# Binder design against an archaeal HAD-IA family hydrolase

Target, an archaeal HAD-IA family hydrolase: MDPFSKKQIKTIIFDLDGTLVDSMAIYIESIKHILSLCDVSIILRSNEVMPFAGLPAEVIYTHFLKKEGVYDSSKKEYLKNEFNKKFAELLDNKKDYFPKDSTACISQLKKKGYNIAIGTGASRAGTEKMVPKDTQDLLDTIITVDDVSTPKPNPETFLKAASLIDTDPDVCVVVGDGVNDFLAARDAKMSFILIKNSHNQDFDMVDDCDYVIDDLSELLDIF

Starting minibinder: MSRAERLLEQFADAVQASRDYQDDPANFPGADSGDPFNSAEARARQLRDSVGILARYTIRQLER

All structures and binding outcomes here are computed, not measured.

## Design 1

Problem: What do N38A, in the binder's loop, and D49N, in helix 2, do to the starting design?

Solution: The predicted effect is strongly negative, and the model cannot place the variant reliably. In the parent, N38 only grazes target T150 and N154, while D49 forms a salt bridge with target R186. Losing that charge pairing is a plausible cause, but neither change is tested alone.

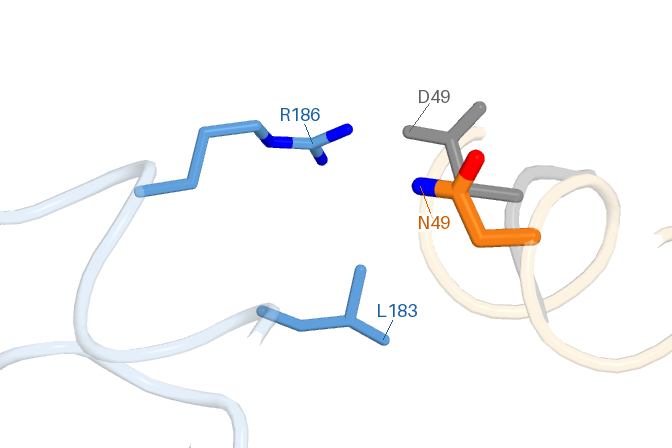
D49N overlaid on the parent's pose near target L183 and R186, with the old side chain gray, the new one orange and target residues blue. Each close-up shows one of several predicted models, with close polar atoms joined by dashes; the text goes by what most predictions agree on, which may be fewer bonds.

## Design 2

Problem: How does the binder fare with A14N in helix 1 and F37L in the loop?

Solution: The calculation disfavors the pair and leaves its pose uncertain. The parent's A14 rests against target P51, and F37 against target P155 and D187. A larger, polar asparagine may fit poorly beside proline, or leucine may be an inadequate substitute for the ring.

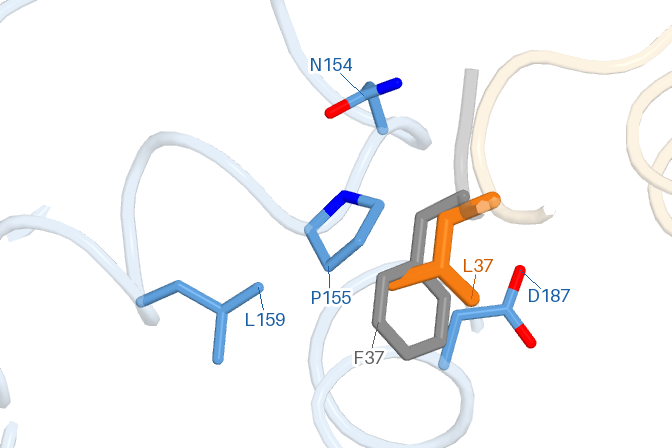
F37L beside target N154, P155, L159 and D187.

## Design 3

Problem: What follows from S18H in helix 1 and Y57A in helix 2?

Solution: This design is more likely to bind, by the model, and becomes the parent. Where serine hardly reached target L55, H18 lies against it and hydrogen-bonds to the backbone of target P51. A57 still touches target D202 but gives up tyrosine's contacts with P51, F203 and the N47 backbone. The histidine may outweigh those losses, or removing the tyrosine may let the binder settle better.

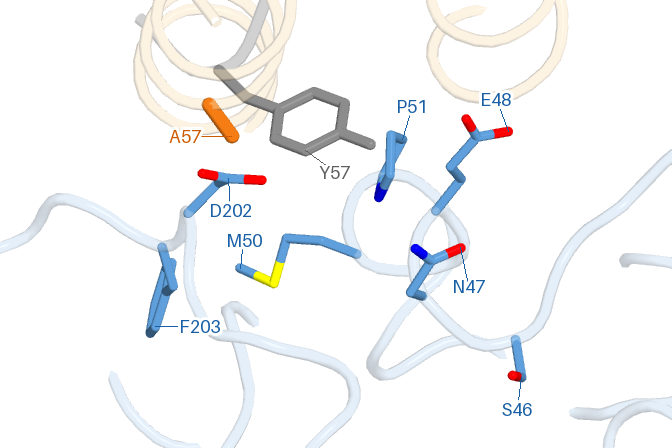
Y57A among target N47, M50, P51, D202 and F203.

## Design 4

Problem: What happens with two tyrosines, H18Y and F37Y?

Solution: The result is computed to be highly unfavorable. Y18 keeps the contact with target L55 but loses the hydrogen bond to P51, suggesting that histidine offers more than bulk. Y37 retains phenylalanine's partners, though its hydroxyl could carry a cost. Binder Q46 also loses its bond to the target P153 backbone.

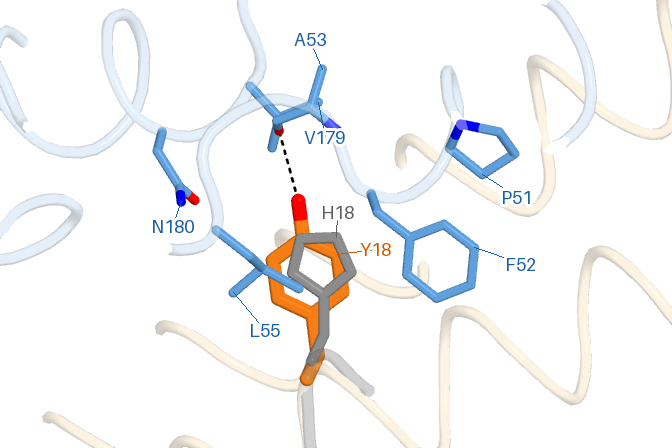
H18Y near target P51, F52 and L55.

## Design 5

Problem: How does F37N combine with I53L in helix 2?

Solution: Binding becomes much less likely, by the model. I53 occupies a hydrophobic patch of target V179, F182, F203 and M205. Leucine, branched differently, reaches only V179 and L183. N37 gains a backbone hydrogen bond to target N154 and keeps P155, but leaves D187. Reduced nonpolar contact at either site could be responsible.

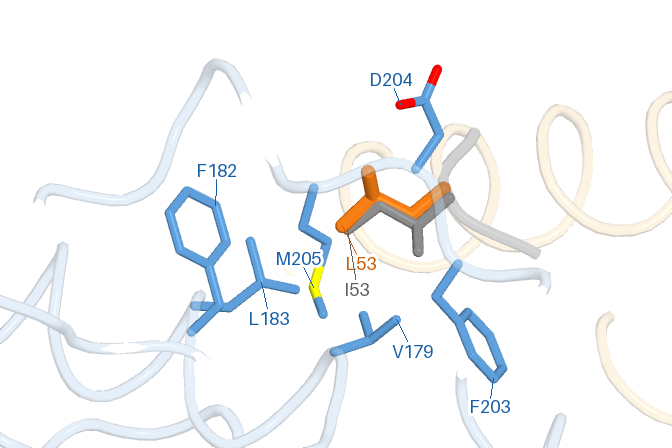
I53L beside target V179, F182, L183, F203 and M205.

## Design 6

Problem: What is the effect of A57H and Q61N, late in helix 2?

Solution: The predicted effect is negative. H57 adds hydrogen bonds to the target backbone at D202 and D204, and touches F203. The shorter N61 bonds to the D202 backbone but loses glutamine's snug fit against that residue. In helix 1, binder L7, D13 and A14 all lose contacts, so local gains may come at the expense of the overall fit.

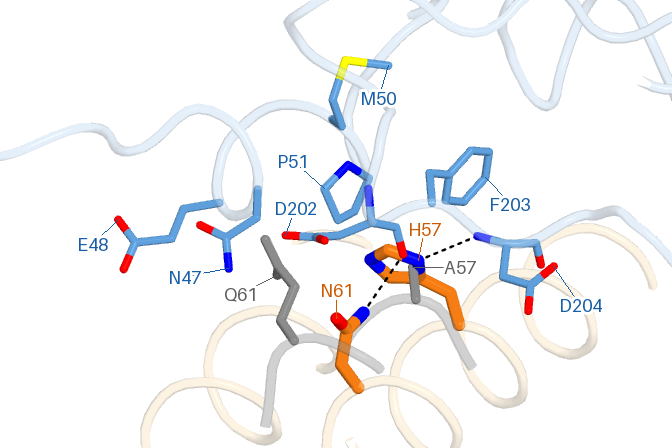
A57H and Q61N near target D202, F203 and D204.

## Design 7

Problem: What if Q61N is paired with I53M?

Solution: This pair is disfavored by the calculation. Flexible methionine covers most of isoleucine's patch but misses target F203. N61 touches target D202 without glutamine's hydrogen bond. Either loss could matter.

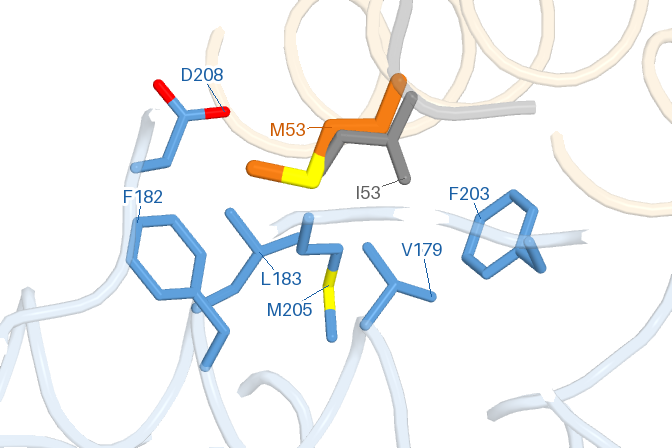
I53M beside target V179, F182, F203 and M205.

## Design 8

Problem: How do D20L in helix 1 and N27R in the loop affect the binder?

Solution: The calculation strongly disfavors them and finds no dependable binding arrangement. Both positions are peripheral in the parent, with D20 just brushing target H63, and N27 target T150 and P151. Such faint contacts do not explain the drop.

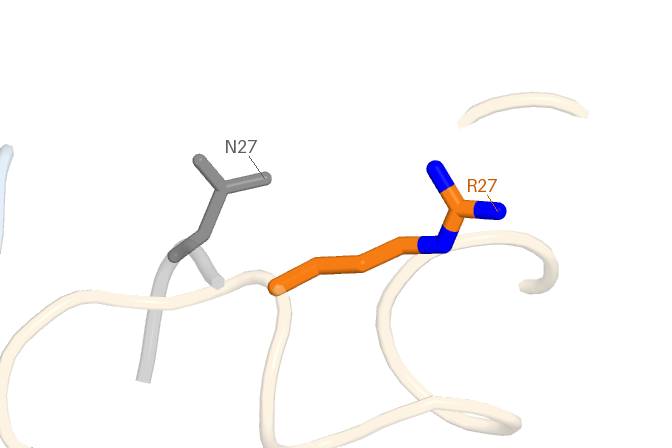
N27R overlaid on the parent's pose, with no target residue close enough to draw.

## Design 9

Problem: What comes of N38V in the loop and R56Q in helix 2?

Solution: The pair is computed to be unfavorable. In this parent, N38 hydrogen-bonds to target T150 and N154, whereas nonpolar valine merely rests against T150. Neutral Q56 gives up arginine's salt bridge with target D208 and scarcely reaches D204. Both changes remove polar pairings that probably help.

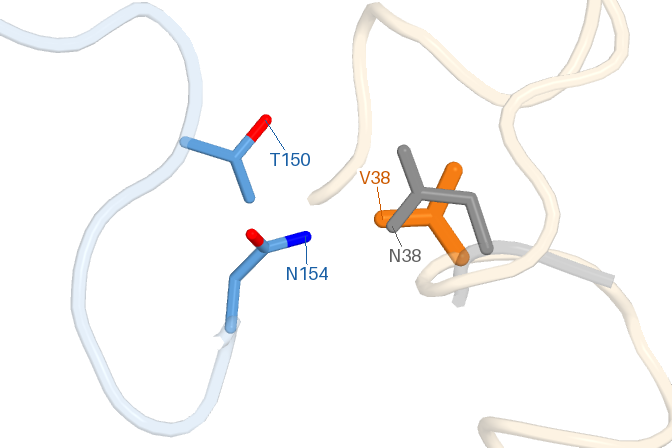
N38V beside target T150 and N154.

## Design 10

Problem: What does Q46W, in helix 2, do alone?

Solution: The calculation favors it, and it becomes the parent. Tryptophan gives up glutamine's hydrogen bond to the target P153 backbone, but keeps one to D187 and spreads across P153, N154 and L183. Its broad ring probably buries more surface while still supplying an NH donor. Binder F28 also gains contacts with target P151 and P153, and binder R3 pairs with target E48.

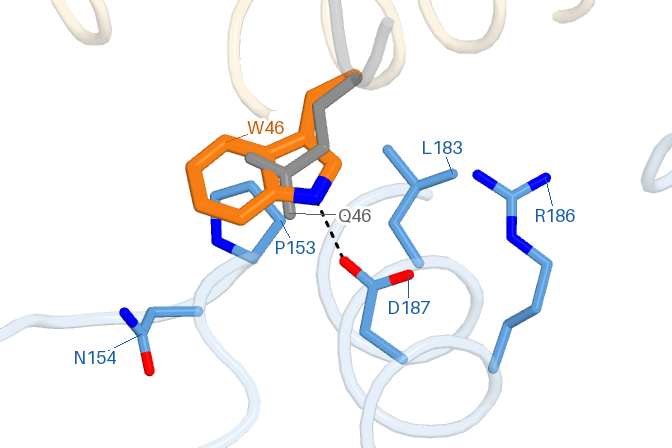
Q46W among target P153, N154, L183, R186 and D187.

## Design 11

Problem: How does R56S fare by itself?

Solution: The variant is less likely to bind, by the model. Here the parent's R56 lies along target D204 and forms a salt bridge with it, while serine makes no lasting contact. As with R56Q, the likely lesson is that this acidic stretch suits a long, positive side chain.

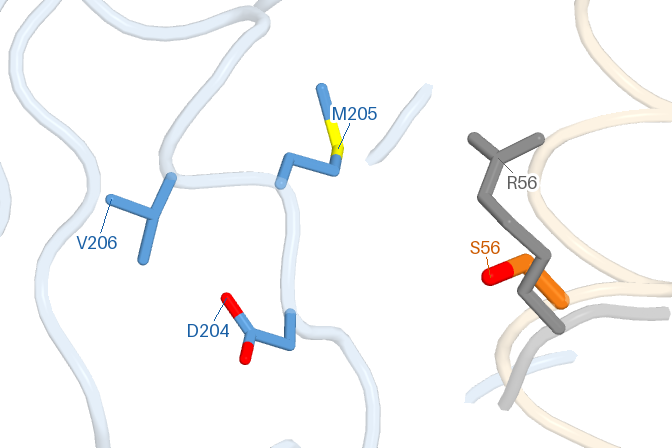
R56S near target D204, M205 and V206.

## Design 12

Problem: What results from D13E in helix 1 and S50F in helix 2?

Solution: Their predicted effect is negative. D13 nestles against target F52, H63 and F64, hydrogen-bonds to H63 and pairs with K67. The longer glutamate keeps only K67, suggesting that length matters as well as charge. F50 rests against target V179, which serine only skimmed, but its own effect cannot be separated.

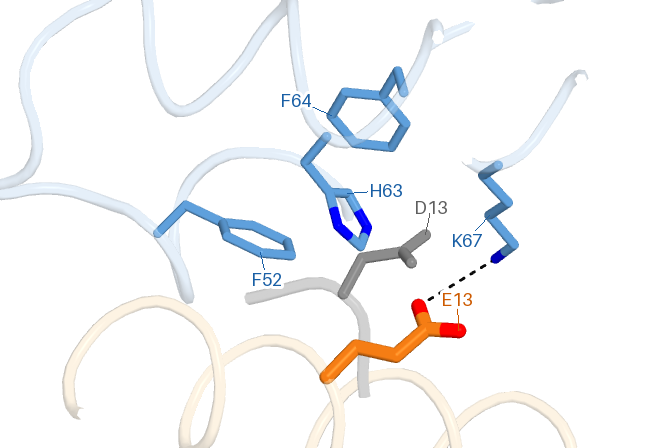
D13E beside target F52, H63, F64 and K67.

## Design 13

Problem: What happens with R3Q, early in helix 1, and F37A?

Solution: The model makes binding less likely. Q3 loses the salt bridge to target E48. A37 gains a backbone hydrogen bond to target N154 but, lacking the ring, no longer covers P155 and D187. Either change could account for the decline.

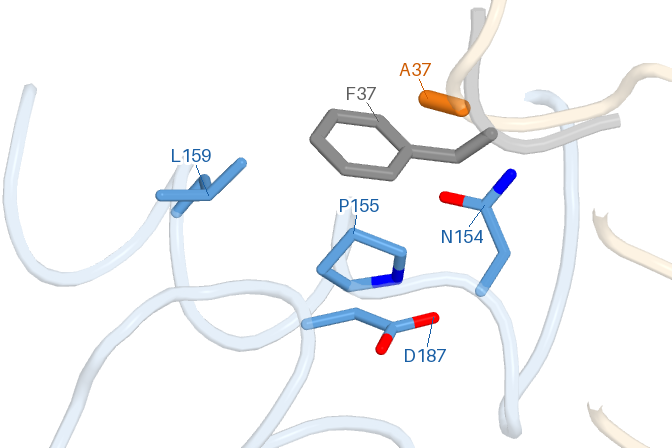
F37A near target N154, P155, L159 and D187.

## Design 14

Problem: How do Q22L in helix 1 and R60K in helix 2 compare with the parent?

Solution: They are computed to be favorable, and both carry forward. L22 settles against target P153, which glutamine hardly reached, and a nonpolar side chain plausibly suits the proline ring. K60 stays against target D202 but loses arginine's salt bridge to D204, while binder R56 regains its bridge to D208. The credit cannot be divided between the changes.

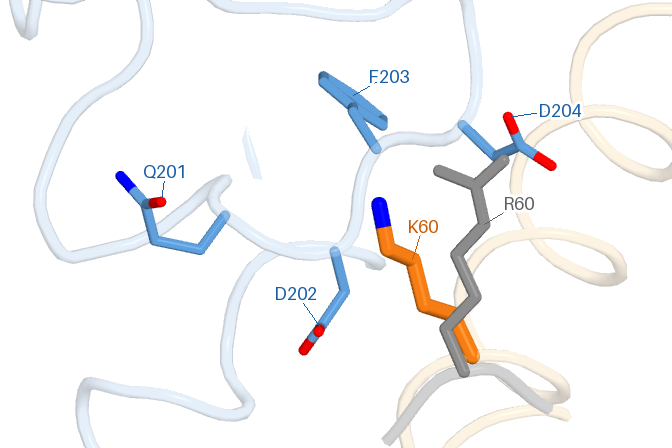
R60K beside target Q201, D202, F203 and D204.

## Design 15

Problem: What does R64S do at the binder's C terminus?

Solution: The predicted effect is neutral, and the parent stays. Serine loses the salt bridge to target D202, and binder A57 and K60 each lose a contact. A terminal salt bridge, probably mobile and exposed to water, may contribute little.

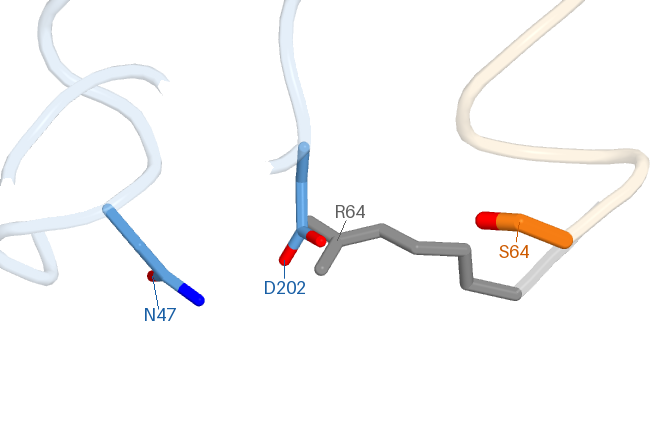
R64S near target N47 and D202.

## What the target wants

Design 14 is the best overall, carrying S18H, Q22L, Q46W, Y57A and R60K. It has a confidently modelled interface and is predicted to be far more likely to bind than the starting design.

Final sequence: MSRAERLLEQFADAVQAHRDYLDDPANFPGADSGDPFNSAEARARWLRDSVGILARATIKQLER

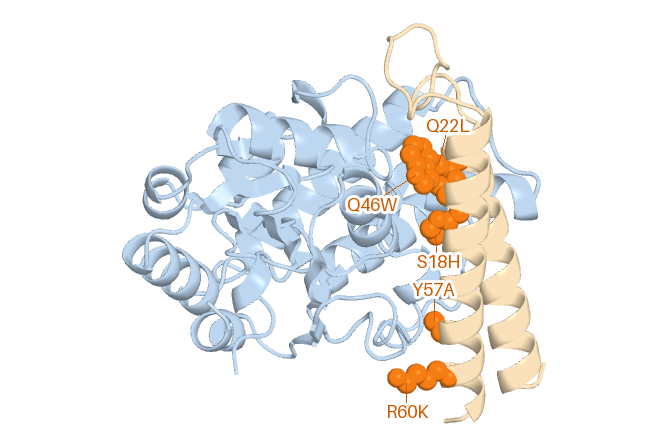
The final complex, with the target pale blue, the binder pale orange and side chains that differ from the start as orange spheres.

The predictions favor nonpolar cover for the target's P151–P155 loop, supplied by binder L22, F28, F37 and W46. Tryptophan at 46, which also donates a hydrogen bond to target D187, is the only gain isolated to one change. Binder I53 fills the patch around target F182 and F203, H18 combines contact with target L55 and a bond to the P51 backbone, and a small alanine suffices at 57.

Among polar contacts, the favored designs keep binder D13 by target H63 and K67, D49 by R186, N38 near N154, Q61 by D202, and R56 by D204 and D208. Binder R64 appears dispensable.

The calculations argue against removing the positive charge at binder position 56. More tentatively, since these changes come in pairs, they argue against replacing F37, H18 or I53, lengthening D13, shortening Q61 or neutralizing D49.